# Designing an antibody against a lipocalin-like protein

An arginine on a target loop stands out at this site, because the starting antibody holds it by both backbone and side chain. The target is a lipocalin-like domain-containing protein from Actinomycetes, and the binder is an antibody Fv. All structures and binding outcomes here are computed, and none is measured.

Target: MTIVGEWDVLIKTPIGSLVVTYAFSPDEDGLRGTATLNGETMSLRDISVDGDTVTWQQSVTKPMRLNLEFDVIVTGDQLNGHSRAGRLPRSKVTGTRRG

Starting design: VH: QVQLPESGPRLVKPSETLSLTCSVSGESITNDYFMWTWIRQHPGKGLEWIGNIKFDGSTIYSPSLKTRLTISIDTSKNQFYLRLNSATAADTAVYYCARFGFNDDDDDDDDDDIMVWGQGTTVTVSS VL: DIVMTQSPLSLPVTPGEPASISCRSSQSHEDSDDFNYLDWYLQKPGQSPQLLIYLVSNRFSGVPDRFSGSGSGTYFTLKISRVEAEDVGVYYCMQLHGGRITFGQGTKVEIK

A model of the two together, with the target as the first chain:
């Protein structure tokens, strides 16, 4: 499972960037994941793997709740893709595996 | 349709506490999607943000007002409140409550209420 | 302290002509921490402000397509392709950053 492990991820929005730590681990039902932003950790939902493509959902709650959908491609120690909150413009997502 | 009427005394004496209530109707205040916001507008001037509160009671305040400011919420009454201690004439303004957020959780694809404003209430601080 | 600076502060216009309003944020964009959000509002005479554009360039429901927003980094622009009489009022940019809201000073648009 190429996405298993910890990742430093940059999400580039049209007006700024977020730096988020992701952790993916095996679970009885496939994968479980967490995202840590500004010291707050939250669980990922609906993680799906199809070859090198990984998708999941997650919510951010500050300053208000937004539900994000992620679609990334994992290549070795890097991941690249995008996230989207509903109809809002897509945000570019890039990540590097932690050592 | 969501409405946010402001209420409270329209005349406040200097050094007393300015207190306002925002009564939310048409929507439950108990959700994660929104920040509940106070904004004011001094006579002939622009908009000034006062602070936000979420339904769980967590707040973020304007730094210039933080030492005098309390925003609180009562989810059972569907209301949130502004208290500004030690009022001066410089606090004379139209006060708005507002709701900020983006509820994209539903199946209706409805994003038309990202910011909803009350009608505003004028508060005068004078002897 | 983030400051939003609008230009011009007063904009007399002739109906049918284009108009442009700019907004500059004092926030540095190199250190992007949290979700950034920039809106444009119109306050018509005697009314509460109303949303025109959210997240830089997205027209709010019911807003005519003569309104458009653009920008990146610290500089943003609202354009009205053909001003109509109903467009008079005070226009504000607003930035949401780290849960804090900052308004520009406002641009008064009026018919000359």
């Amino acid at each position: 499972m190429t996405i298993v492990g910890e990742w430093d991820v940059l999400i580039k929005t049209p007006i700024g960037s977020l730096v988020v730590t992701y952790a993916f681990s095996p679970d009885e039902d496939g994968l479980r994941g967490t995202a840590t932003l500004n010291g707050e950790t939250m669980s990922l939902r609906d993680i799906s793997v199809d070859g090198d493509t990984v998708t999941w959902q997650q919510s951010v709650t500050k300053p208000m709740r937004l539900n994000l959908e992620f679609d990334v491609i994992v290549t070795g120690d890097q991941l690249n893709g995008h996230s989207r909150a509903g109809r809002l413009p897509r945000s570019k997502v890039t990540g590097t595996r932690r050592g | 349709q969501v409405q946010l009427p402001e209420s409270g005394p329209r005349l406040v004496k200097p050094s007393e506490t300015l207190s306002l209530t925002c009564s939310v109707s048409g929507e439950s205040i108990t959700n994660d999607y929104f920040m509940w916001t106070w904004i004011r507008q001094h006579p002939g001037k622009g908009l000034e943000w006062i602070g936000n509160i979420k339904f769980d009671g967590s707040t973020i305040y304007s730094p210039s007002l933080k030492t005098r400011l309390t925003i609180s919420i009562d989810t059972s009454k569907n209301q949130f409140y502004l208290r500004l201690n030690s009022a001066t004439a410089a606090d004379t303004a139209v006060y708005y409550c507002a709701r900020f957020g983006f509820n994209d959780d539903d199946d209706d694809d409805d994003d038309d209420d990202i910011m909803v404003w009350g009608q505003g209430t004028t508060v005068t601080v004078s002897s | 302290d983030i400051v939003m600076t609008q230009s011009p502060l007063s904009l007399p216009v002739t109906p049918g002509e284009p108009a442009s309003i700019s907004c500059r944020s004092s926030q540095s964009h190199e250190d992007s921490d949290d979700f950034n959000y920039l809106d444009w509002y119109l306050q018509k005479p005697g009314q509460s402000p109303q949303l025109l554009i959210y997240l830089v360039s997205n027209r709010f429901s019911g807003v005519p397509d003569r309104f458009s927003g653009s920008g990146s980094g610290t500089y943003f622009t609202l354009k009205i392709s053909r001003v109509e009489a109903e467009d008079v009022g005070v226009y504000y940019c607003m930035q949401l950053h780290g849960g804090r809201i900052t308004f520009g000073q406002g641009t008064k648009v009026e018919i000359k």

Numbering runs sequentially along each chain. Binder residues are marked VH or VL, and unmarked residues belong to the target. Each variant is compared with the reference, the best design so far.

## The hydrophobic strands and the L88 loop

Do VH D111W and VL D34W together strengthen binding to the target?

Prediction: Yes, greatly. VL D34, in CDR-L1, has no steady contact, whereas tryptophan lies against I11, L18, V20, L37, M42, V60 and L68. Its large ring probably suits this oily surface better than a carboxylate does. In CDR-H3, VH W111 trades a salt bridge to R87 for packing against R87 and L88. The pose shifts, VL F35 gains V60, K62 and P63, and VH D104 loses its hydrogen bond to G86. Neither mutation is tested alone, and both enter the reference.

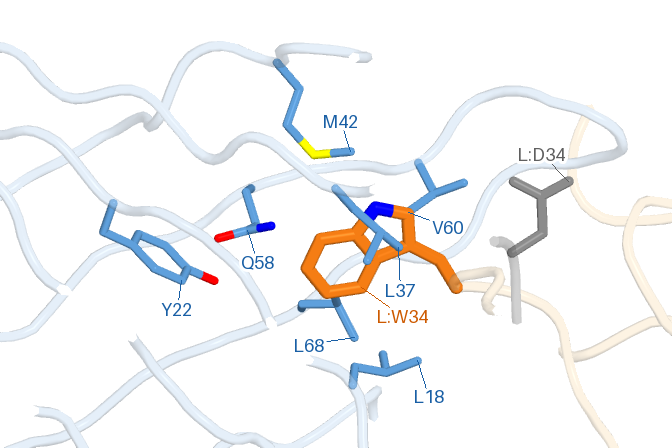
VL D34W near target L18, L37, M42 and V60, with the old binder laid onto the new pose (old side chain gray, new orange, target blue). Dashes in these pictures mark polar contacts in a single prediction; the text follows the consensus of the predictions, so the two can differ.

Is binding diminished in the variant with VH F102W and VL G99I?

Prediction: Yes, sharply. In the reference, VH F102 rests against L88 and VL G99 grazes P63. The variant cannot be placed on the target with confidence. Both mutations add bulk, so crowding is plausible, but either could be responsible.

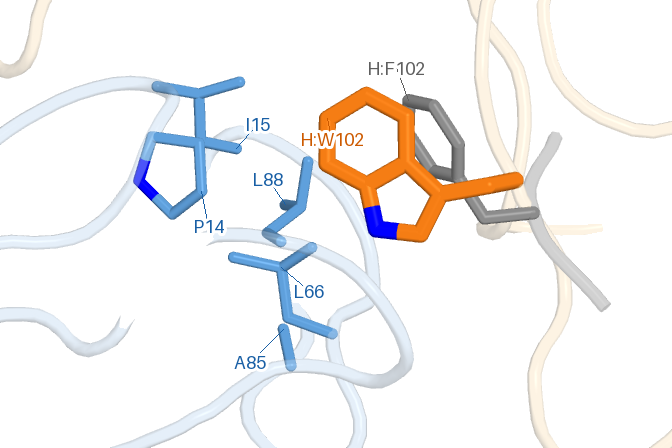
VH F102W near target P14, I15, L66 and L88.

At a best estimate, do VH F100N and VL F35M strengthen, weaken or preserve binding?

Prediction: They weaken it severely. VH F100 covers M64, while VL F35 spans V60, K62, P63, M64 and L66. With both rings gone, no reliable pose emerges. A polar amide and a flexible methionine may cover this largely hydrophobic stretch poorly, though their effects cannot be separated.

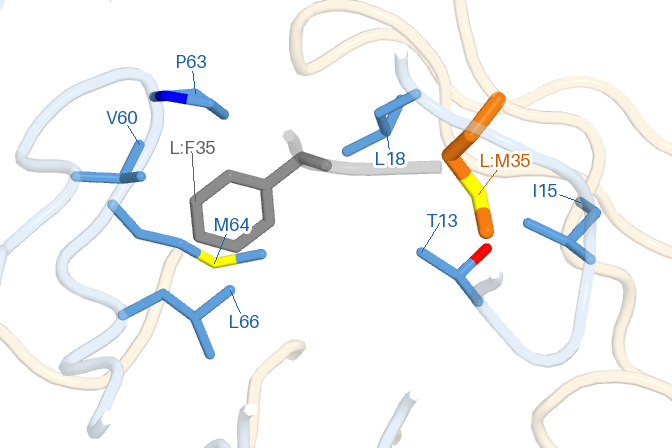
VL F35M near target V60, P63, M64 and L66, with the variant laid onto the earlier pose.

Does VH F102T strengthen the binder's hold on the target?

Prediction: Yes, it strengthens binding. The phenylalanine's contact with L88 disappears, threonine makes no lasting contact, and VL L96 loses M64. These losses do not explain the gain, although a smaller residue may let CDR-H3 settle more easily. The reference takes on VH T102.

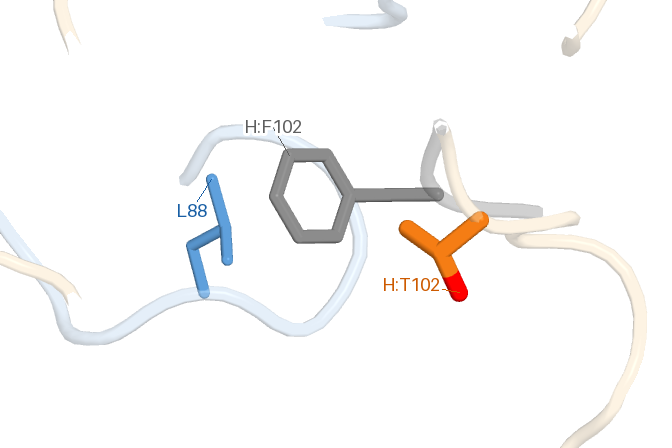
VH F102T beside target L88.

## The K62 loop

Does the VH K54Q variant enhance binding?

Prediction: Yes, it enhances binding. This CDR-H2 lysine hydrogen-bonds to the backbone of T61. Glutamine keeps that bond, adds one to K62 and leans against P63. Nearby, VH D56 gains a salt bridge and VH S58 a hydrogen bond, both to K62. Removing a positive charge probably makes the target's lysine more welcome. This mutation is carried forward.

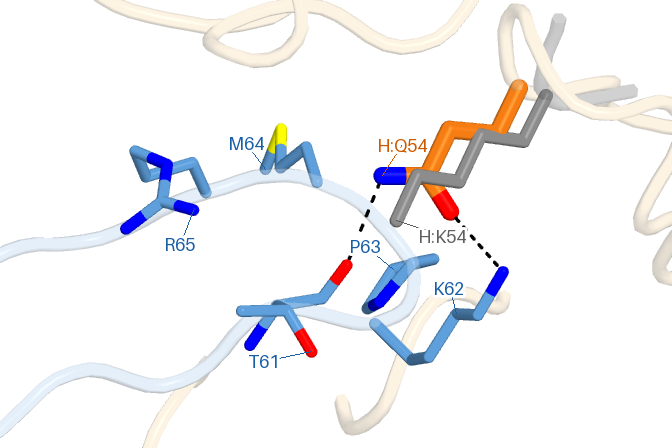
VH K54Q beside target T61, K62 and P63.

## CDR-L1 and the I15 loop

Does VL Y37S favour binding or disfavour it?

Prediction: Neither, it seems. The tyrosine contacts L88, while the much smaller serine only brushes I15. The ring's contact appears dispensable, but with no gain the reference keeps tyrosine.

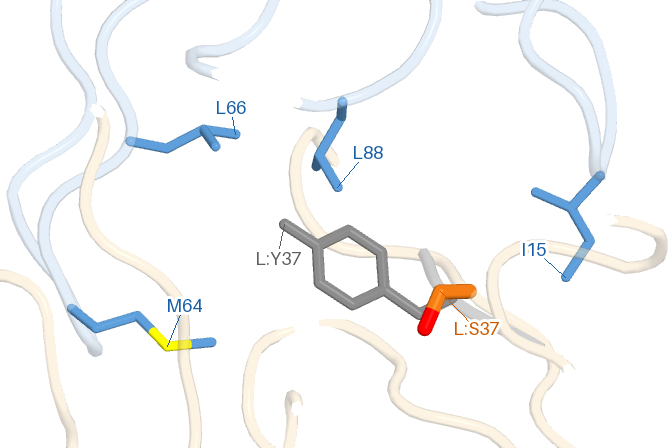
VL Y37S near target I15, M64, L66 and L88.

Does VL N36T strengthen binding?

Prediction: No, binding gets much weaker. Asparagine and threonine both sit against I15, but VL F76 loses its contact with that residue. VH D108 gains a backbone hydrogen bond to R87, and VL Y54 reaches P89. These changes hardly explain so large a drop; perhaps asparagine helps shape CDR-L1.

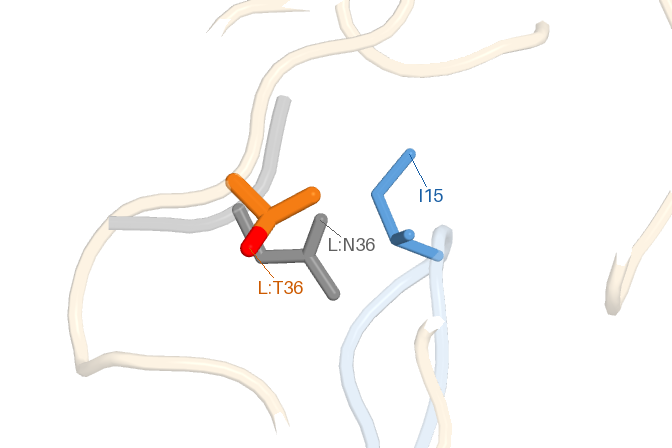
VL N36T beside target I15.

Is binding diminished in the VL E30N variant?

Prediction: No, it is essentially undiminished. The glutamate barely reaches N38, and asparagine has no steady partner. Charge at this peripheral position seems to matter little, and the reference is unchanged.

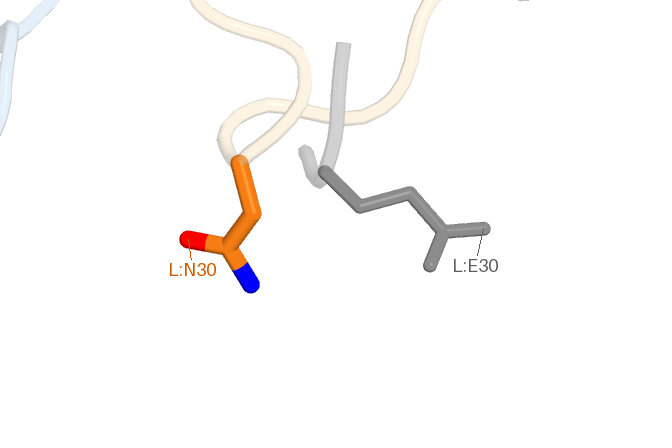
VL E30N, with no target residue close enough to draw.

## R65 and the edge of the strands

Would VH D32I be expected to strengthen, weaken or preserve binding?

Prediction: It weakens binding greatly. This CDR-H1 aspartate lies against R65, forms a salt bridge with it and shares a backbone-to-backbone hydrogen bond. The isoleucine variant has no trustworthy pose. Isoleucine cannot pair with the arginine's charge, which likely removes an anchor.

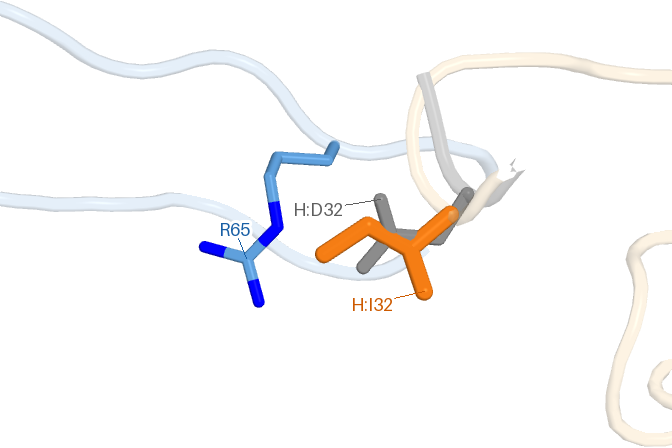
VH D32I beside target R65, with the variant laid onto the earlier pose.

Does VL D33I tighten the hold on the target?

Prediction: No, the hold becomes far weaker. Aspartate and isoleucine alike only skim L18 and L37, so the added hydrophobicity finds little use. VL F35 gains K62, but VL S32 loses its backbone hydrogen bond to N38. The aspartate may support the loop shape that presents this bond.

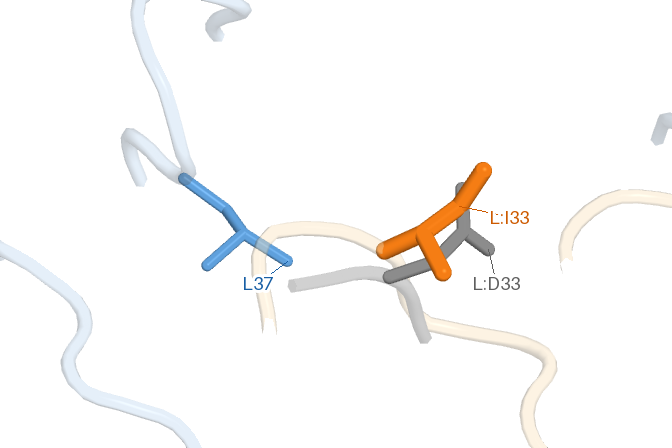
VL D33I beside target L37.

## R87 and the V60 to L66 stretch

Does the variant with VH D108Q and VL F35L enhance binding?

Prediction: No, it reduces binding heavily. VH D108 has only a slight contact with R87, and glutamine has no steady one. VL F35 covers V60, P63, M64 and L66, but in the shifted pose leucine merely grazes T13 and P14. VL W34 loses I11 and L18, and VL S32 loses its bond to N38, while VL L96 picks up I15. The missing ring is the likelier cause, though it is not isolated.

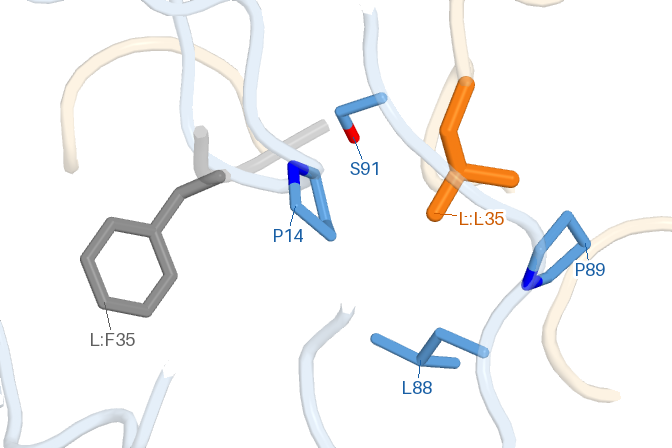
VL F35L near target P14, L88 and P89, with the old binder laid onto the new pose.

Does VH D108T favour binding or disfavour it?

Prediction: Neither, apparently. A glancing contact with R87 becomes a backbone hydrogen bond, without net benefit, so the reference stands. The charge here seems unnecessary, which adds to the suspicion on VL F35L in the previous variant.

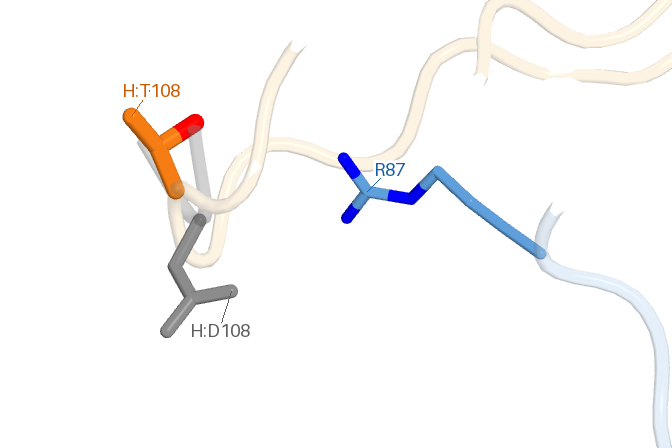
VH D108T beside target R87.

## CDR-H2 and CDR-H1

Does VH D56Y strengthen binding?

Prediction: No, binding gets weaker. The aspartate's salt bridge to K62 goes, and tyrosine finds no stable contact. VH Q54 and VH S58 also lose their hydrogen bonds to K62, suggesting that the acid holds the lysine in place for them. New contacts do not compensate: VH Q54 with the P63 backbone, VH D110 with R87 and VH W111 with L88.

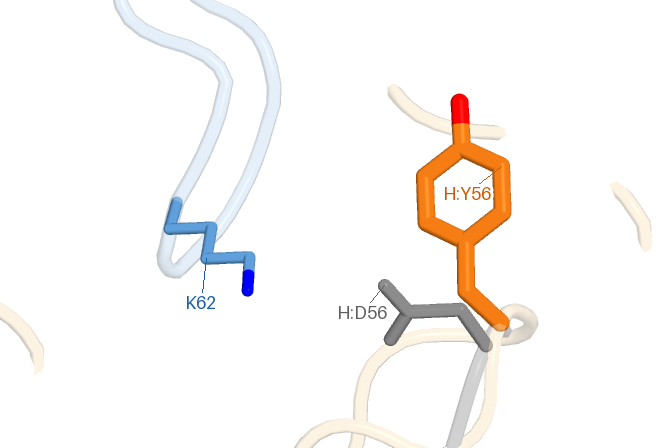
VH D56Y beside target K62.

Is binding diminished in the variant with VH Y33Q and VL G99Y?

Prediction: Yes, drastically. In the reference, VH Y33 lies along R65 and hydrogen-bonds to N67, while VL G99 just meets P63. The variant's pose is too uncertain to read. Losing the ring beside the arginine could be the cause, as could crowding where the glycine was.

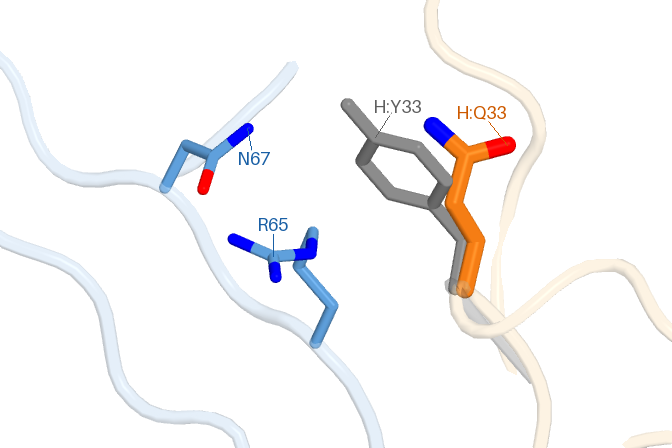
VH Y33Q near target R65 and N67, with the variant laid onto the earlier pose.

## The tip of CDR-L1

By the best estimate, do VL W34G and VL N36H strengthen, weaken or preserve binding?

Prediction: They weaken it greatly. VL W34 covers the hydrophobic strands and VL N36 meets I15, but neither replacement keeps a steady contact. The pose moves, VL F35 loses V60 and P63, and VL S32 loses its bond to N38, although VH Q54 gains one to the P63 backbone. Glycine presumably leaves the strands uncovered, but the histidine may share the blame.

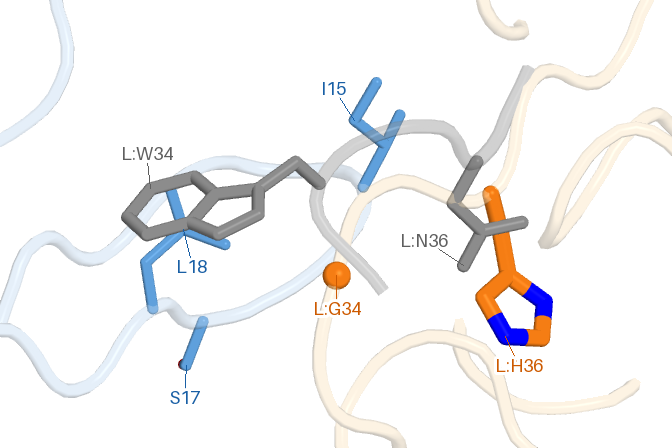
VL W34G and VL N36H near target I15, S17 and L18, with the old binder laid onto the new pose.

## What the target wants

The best design carries VH K54Q, VH F102T, VH D111W and VL D34W. It is predicted to bind far better than the starting design, with a confidently modelled interface.

Final design: VH: QVQLPESGPRLVKPSETLSLTCSVSGESITNDYFMWTWIRQHPGKGLEWIGNIQFDGSTIYSPSLKTRLTISIDTSKNQFYLRLNSATAADTAVYYCARFGTNDDDDDDDWDDIMVWGQGTTVTVSS VL: DIVMTQSPLSLPVTPGEPASISCRSSQSHEDSDWFNYLDWYLQKPGQSPQLLIYLVSNRFSGVPDRFSGSGSGTYFTLKISRVEAEDVGVYYCMQLHGGRITFGQGTKVEIK

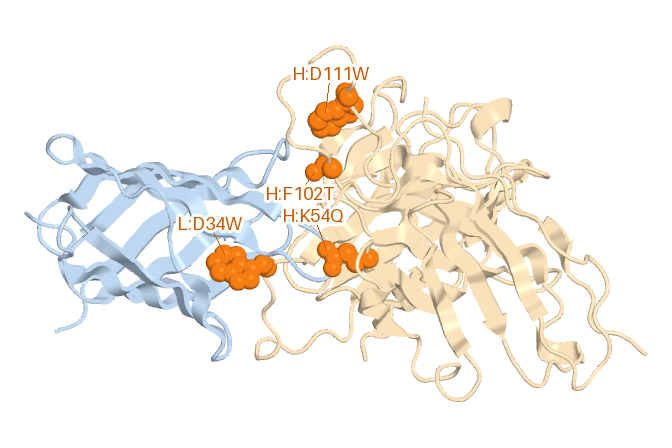
The final complex, with the target pale blue, the binder pale orange and the side chains that differ from the start as orange spheres.

The predictions favour aromatic rings on the hydrophobic surfaces: VL W34 on the strands, VL F35 and VH F100 around M64, and VH W111 against R87. VH Y33 likewise stays beside R65 and N67. The evidence for all of these comes from paired mutations.

Single mutations support acids opposite two basic residues, VH D32 for R65 and VH D56 for K62, with neutral VH Q54 preferred to lysine next to K62. They also favour threonine over phenylalanine at VH 102, and retaining the polar VL D33 and VL N36. VL 30, VL 37 and VH 108 each tolerate a substitution.

The predictions argue against removing those rings or the acids facing R65 and K62, against the branched replacements tried at VL 33 and VL 36, and, less certainly, against adding bulk at VL G99.